The target is a regulator of ribonuclease activity B domain-containing protein from Gammaproteobacteria, possibly a single domain of it.

Target sequence: MTLPNDENGSVLAEMQAAGIDLSQPIIVEFFQLFEQQENANALAQHLTDSEMDVKVNVHPDQTPNVWDVDCQIEMIPSYDNIIAMEETFEQLARKFDGYNDGWGVHYA

The binder is a 117-residue nanobody with this starting sequence: QVQLQESGGGLVQPGGSLRLSCAASGSISRIDAVGWYRQAPGKQREPVAISVSEDVLLYAEPVKGRFTISRDNAQNKVYLQMNSLKPEDTAVYYCWLLNLRDGDESWGQGTQVTVSS

Co-folded model of the target and the binder:
């Protein structure tokens, strides 16, 4: 199936062109931004308290008064999986007044 | 709004197995997140297993390797296979669906699982 011609599809096409096998699990990182540190910590604690297969890190952003929550998941990075996971984190972040800031990958 | 109905709970000895089933009243989209939460007496409800897609499956550490979530979107069902059950798994188990377009959550009524020596 050809990749959609949007931002996520373009990133996946670049990964394919770089030789990454999109049919295998890789570490994908999803980024959430918060304008209150306590809300970032609340999302991170929610995910950590559940002990789910998500590695979570909270840190200040370069922009003053902004905090990042970085969520790492080992997953097959199909377009549909990326969309579903990104939207899931967006809905979770909204419950703590945060918002989605995209995703990236860690190359092995 | 989707209605969810769990079944398959019961009383079982440690080391035993149960299979929970959840029937949805409407279509489960392939992109909806579905899963199982549990609540033990005196504790907060916690996620147990979540299927973000058919091949992105997340498990709580205490159940990893023992529980398996699966979904059958064609039949609008979600399952939880629970093996090697321990007393600490005793809880009410709730089926859960997150509609990713609007963030609406749907919850089942819960099914009791009791693991007793």

Numbering runs sequentially along each chain, not by an antibody scheme. The site on the target includes a helical face from D80 to K95 and a loop from E51 to V54. The nanobody meets it with its three binding loops, CDR1 to CDR3, and part of its framework. All structures and binding outcomes here are computed predictions, not measurements. Each step mutates the best design so far.

## Step 1: S53D and D55N

In the binder's CDR2, S53 hydrogen-bonds to target N81, while D55 grazes target I76 and N81. It seems that S53D with D55N is unfavorable to predicted binding. No reliable pose emerges, and neither mutation can be blamed individually.

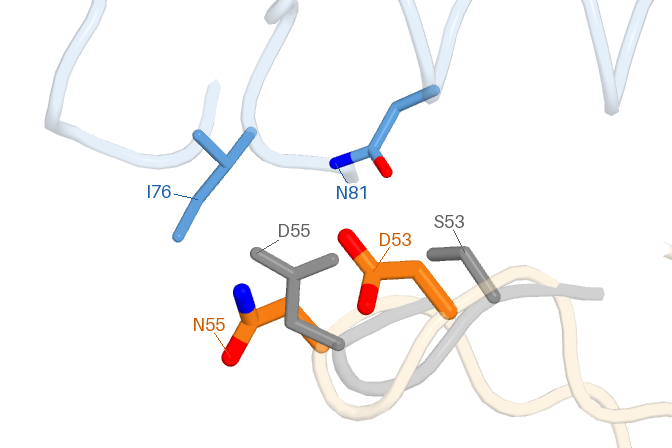
S53D and D55N near target I76 and N81, with old side chains gray, new ones orange and target residues blue. Throughout, dashed lines are the polar contacts of just the one model drawn; some don't hold up in repeat predictions, and the text doesn't count them.

## Step 2: I50P

Binder I50, in CDR2, rests against target M52. According to the prediction, I50P makes the binder much worse at holding the target. The pose is uncertain, but proline may both shrink a hydrophobic contact and distort the backbone.

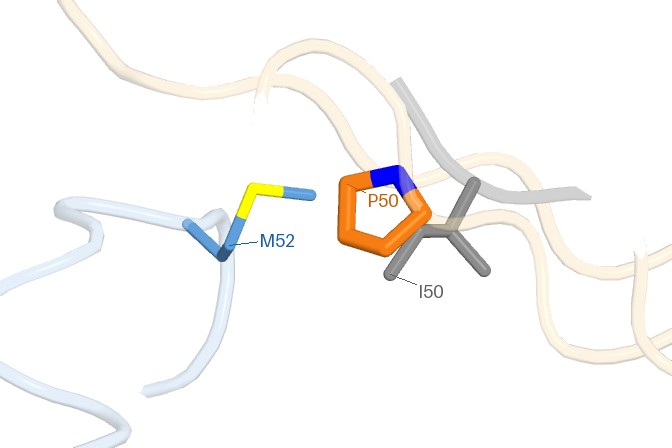
I50P, overlaid on the earlier pose, beside target M52.

## Step 3: S53V

This mutation replaces the serine that hydrogen-bonds to target N81. The model suggests that S53V leaves affinity lower than before. There is no dependable pose, though losing the hydroxyl is a plausible cause.

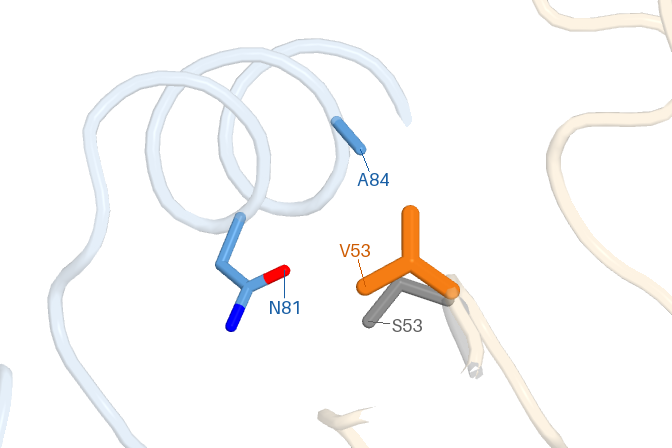
S53V with target N81 and A84.

## Step 4: A33V, V52F, D55S and L100Y

Binder A33 (CDR1) brushes target T88, and D55 brushes target I76 and N81. V52 (CDR2) sits on target A84 and M85, and L100 (CDR3) on target A84, E87 and T88. Carrying these four mutations, the modelled complex appears far less stable. It has no clear pose; three larger side chains may crowd the helix.

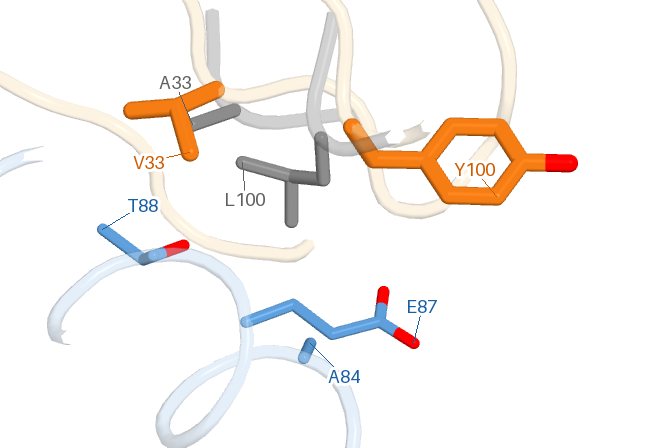
L100Y and A33V with target A84, E87 and T88.

## Step 5: L58W

Binder L58, in CDR2, lightly touches target M52, D53, V54, I73 and M85. As I read the prediction, L58W is a large loss for binding. The binder cannot be placed reliably, perhaps because tryptophan is too bulky for this space.

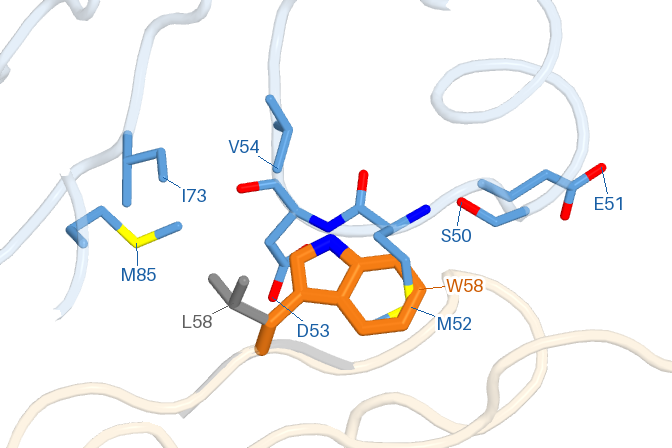
L58W, overlaid on the earlier pose, with target S50 to V54, I73 and M85.

## Step 6: S53T

Binder S53, the hydrogen-bond partner of target N81, becomes threonine. It seems that S53T is highly favorable to predicted binding, and it is carried forward.

T53 keeps the hydrogen bond and also packs against N81. Elsewhere, binder I31 gains contact with target D80 and binder L98 with target T88 and Q91, while binder L100 leaves T88. Threonine probably succeeds by combining a hydroxyl with a methyl group: serine lacks the methyl, valine the hydroxyl, and aspartate both.

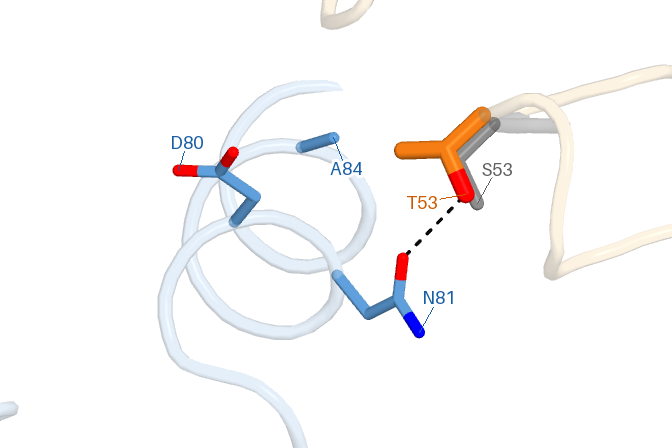
S53T with target D80, N81 and A84.

## Step 7: R30H

Binder R30, in CDR1, forms a salt bridge with target D80. According to the prediction, R30H makes the binder about as good at holding the target, so R30 stays. Histidine hydrogen-bonds to D80 and lies against it, which may compensate for the salt bridge. Binder L58 also loses contact with target I73.

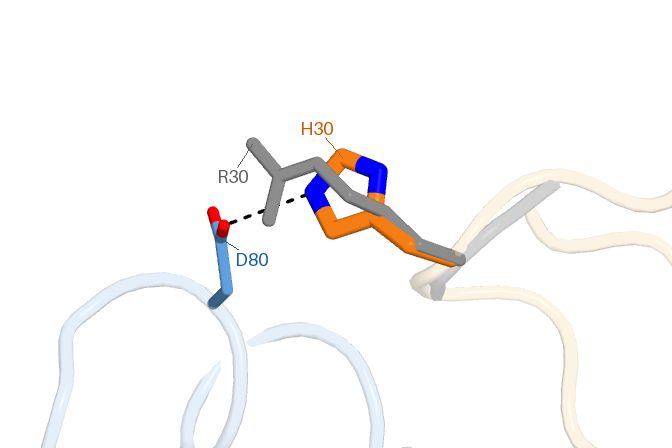
R30H with target D80.

## Step 8: L100N and E105R

In CDR3, L100 leans on target E87, and E105 forms a salt bridge with target K95. The model suggests that L100N with E105R leaves affinity far lower. No trustworthy pose results. Repulsion between the new arginine and K95 is plausible, but the pair does not isolate it.

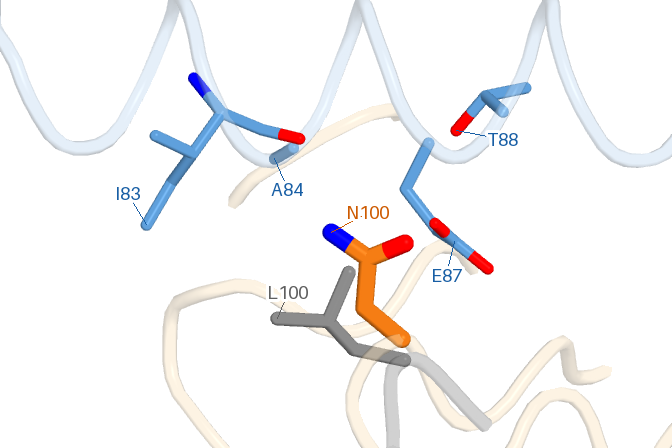
L100N, overlaid on the earlier pose, with target I83, A84, E87 and T88.

## Step 9: L98R and L100S

In CDR3, L98 contacts target T88 and Q91, and L100 contacts target E87. Carrying L98R and L100S, the modelled complex appears much less stable than the best design so far.

R98 keeps both contacts and adds a hydrogen bond to T88, while S100 scarcely reaches E87. Binder V56 and L58 gain packing on target M85 and V54 respectively, and binder K64 loses its packing on target D53. Lost packing or a partly buried charge may outweigh the gains.

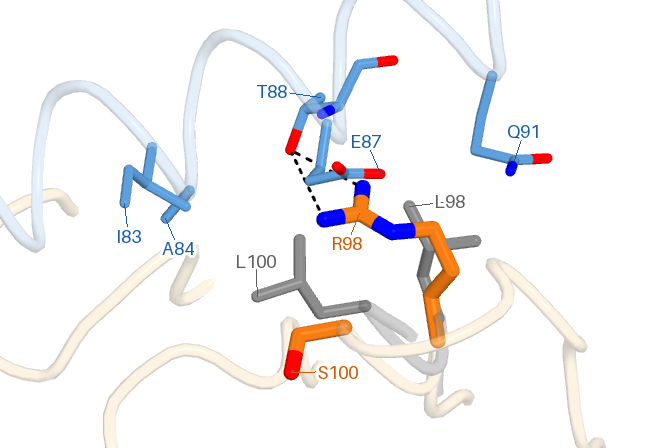
L98R and L100S with target I83, A84, E87, T88 and Q91.

## Step 10: V52Y and D55E

Binder V52 lies against target A84 and M85, and D55 skims target N81. To my eye, V52Y with D55E is a heavy loss for predicted binding. The pose is unresolved; as in step 4, an aromatic ring at binder position 52 may not fit.

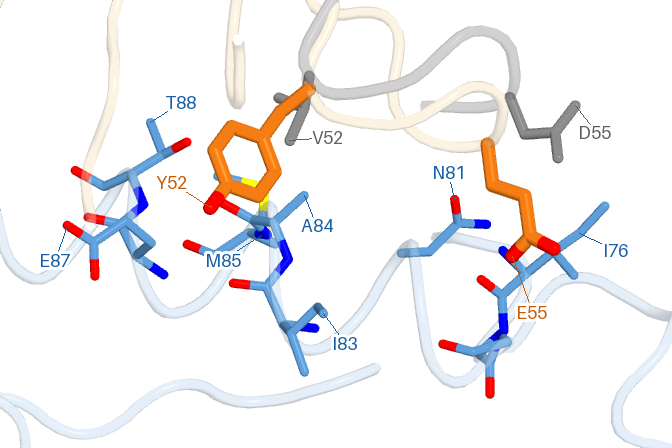
V52Y and D55E, overlaid on the earlier pose, with target residues including N81, A84 and M85.

## Step 11: R30I, Y59A, L98M and G103A

Binder R30 pairs with target D80, and L98 rests on target T88 and Q91. Y59 (CDR2) only grazes target E51 to D53, as G103 (CDR3) does target E87 and Q91. It seems that these mutations together are strongly unfavorable to predicted binding. With no reliable pose, removal of the D80 salt bridge is just one candidate cause.

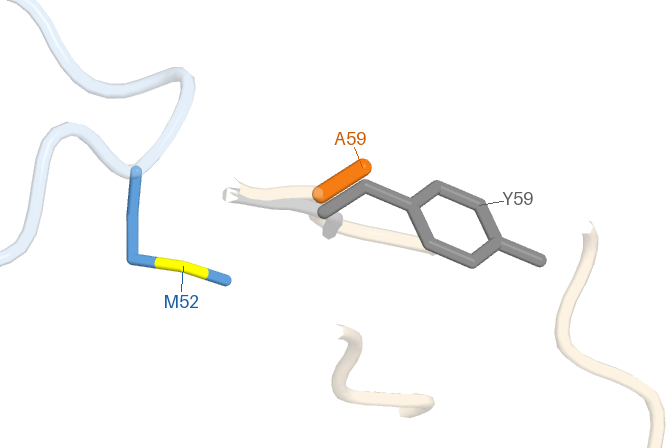
Y59A with target M52.

## Step 12: R30N, D55N, V56L and Y59Q

Binder R30 bridges to target D80, and V56 (CDR2) packs against target M75 and N81. D55 lightly touches target N81, and Y59 the target loop. According to the prediction, this set makes the binder far worse at holding the target. No clear pose forms. The charge at binder position 30 is removed again, but R30H was tolerated, so the salt bridge alone may not explain this.

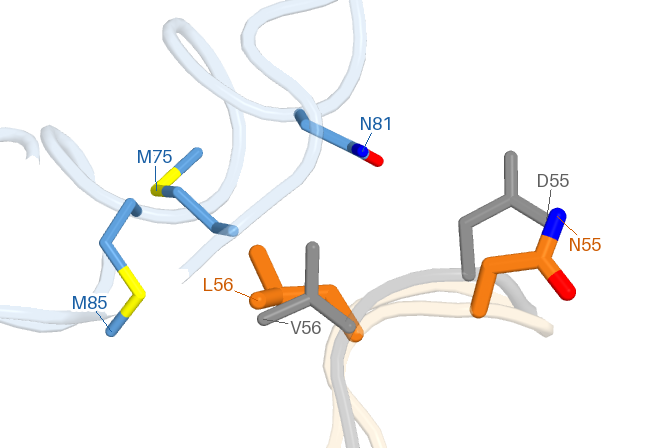
V56L and D55N with target M75, N81 and M85.

## Step 13: A33P, V52P, L98I and L100N

All four binder residues face the target helix: A33 brushes its T88, V52 contacts its A84 and M85, L98 its T88 and Q91, and L100 its E87. The model suggests that these mutations leave affinity higher than before, and all are kept.

P33 now rests on target A84, P52 retains valine's partners, and I98 meets target E87 and Q91. N100 still touches E87 and hydrogen-bonds to the backbone of target I83. Binder V56 and L58 gain contact with target M85, while binder K64 stops packing on target D53. The prolines may provide a compact, stiff surface, though no mutation can claim the credit alone. N100's presence here casts further suspicion on E105R in step 8.

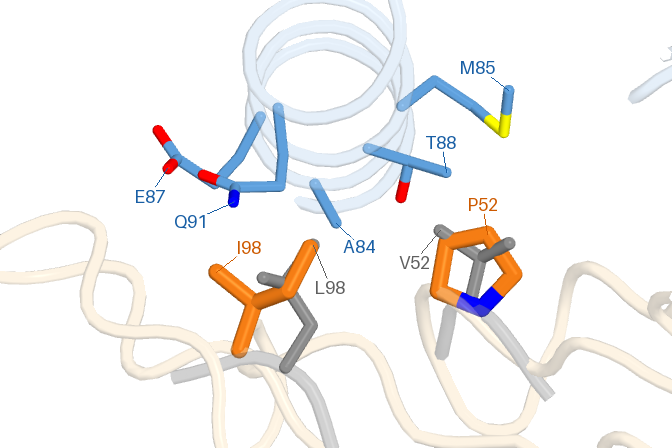
L98I and V52P with target A84, M85, E87, T88 and Q91.

## Step 14: P52F

Binder P52 sits against target A84 and M85. Carrying P52F, the modelled complex appears far less stable. No dependable pose remains. This single mutation supports what steps 4 and 10 suggest: the spot seems to fit valine or proline but not an aromatic ring.

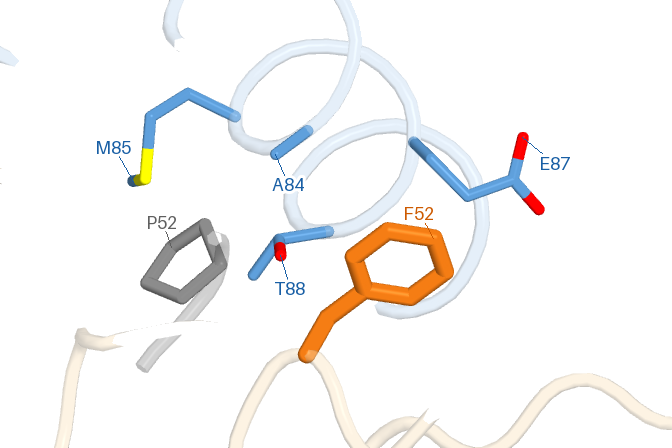
P52F with target A84, M85, E87 and T88.

## Step 15: I50M, T53S, L58M and N100L

Binder I50 touches target M52, and L58 touches target I73 and M85. T53 bonds to and packs against target N81, while N100 bonds to the target's I83 backbone and touches its E87. The way I see it, this set is a large loss for predicted binding.

Both methionines keep the old contacts, and M58 adds target M52 and V54. However, S53 loses the packing on N81, L100 lacks the backbone bond, and binder I31 leaves target I83. Given step 6, undoing the threonine probably contributes.

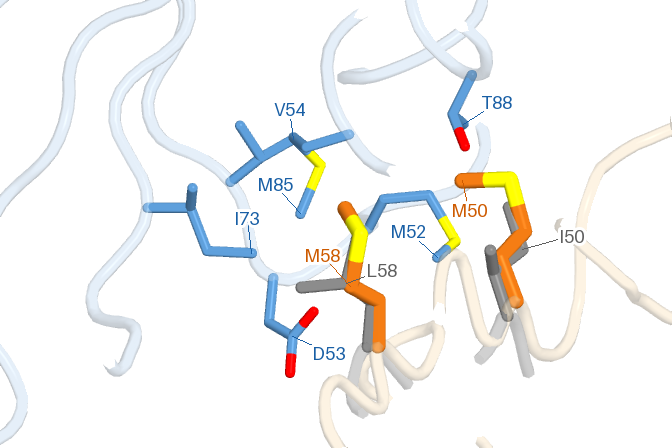
L58M and I50M with target M52, D53, V54, I73, M85 and T88.

## Step 16: E54P and G103R

Binder E54, in CDR2, has no lasting target contact, and G103 just reaches target E87 and Q91. It seems that E54P with G103R is favorable to predicted binding, and both are kept.

R103 lies along target E87 and forms salt bridges with it and target E90. Its backbone hydrogen-bonds to target Q91 and R94, although R94 also brings a like charge close. Binder P33 gains contact with target T88, and framework Y37 bonds to and packs against target H46, while binder V56 leaves target M75 and M85. The arginine is the likelier contributor, but P54, still without a steady contact, could help by shaping its loop.

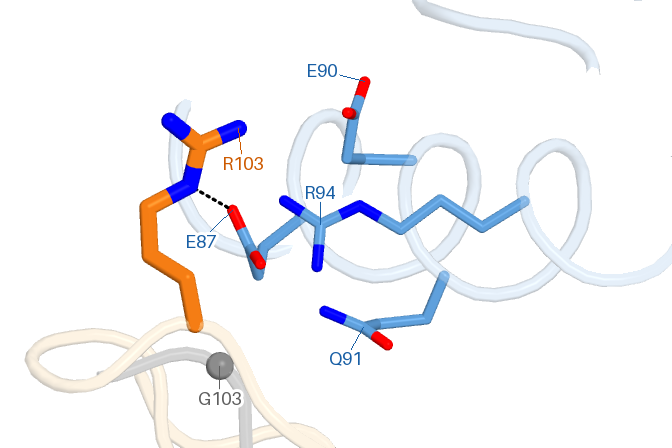
G103R with target E87, E90, Q91 and R94.

## What this target wants

The best design overall carries A33P, V52P, S53T, E54P, L98I, L100N and G103R. It is predicted to bind far better than the start, with a confidently modelled interface.

Final sequence: QVQLQESGGGLVQPGGSLRLSCAASGSISRIDPVGWYRQAPGKQREPVAISPTPDVLLYAEPVKGRFTISRDNAQNKVYLQMNSLKPEDTAVYYCWLINNRDRDESWGQGTQVTVSS

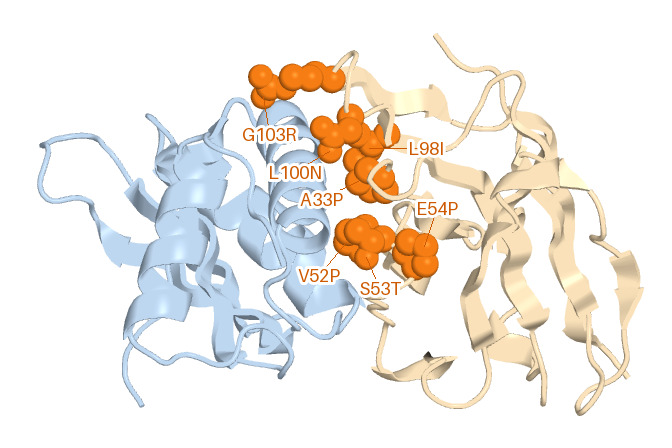
The whole final complex, with the target pale blue, the binder pale orange and side chains that differ from the start as orange spheres.

Against target A84 and M85, the predictions favor compact nonpolar side chains, here binder P33 and P52. Target N81 is best served by threonine at binder position 53, the clearest single gain. Binder I50 and L58 supply aliphatic packing on target M52, I73 and M85, while binder I98 and N100 add packing and a hydrogen bond along the helix.

Around this core, the favored design matches charges: binder R103 with target E87 and E90, binder E105 with target K95, binder K64 with target D53, and binder R30 with target D80, where histidine also serves. Binder Y59 and E61 hold the target loop through backbone hydrogen bonds.

In the binder, the predictions argue against aromatic rings at 52, tryptophan at 58, proline at 50, losing the hydroxyl at 53 and, less certainly, reversing the charge at 105.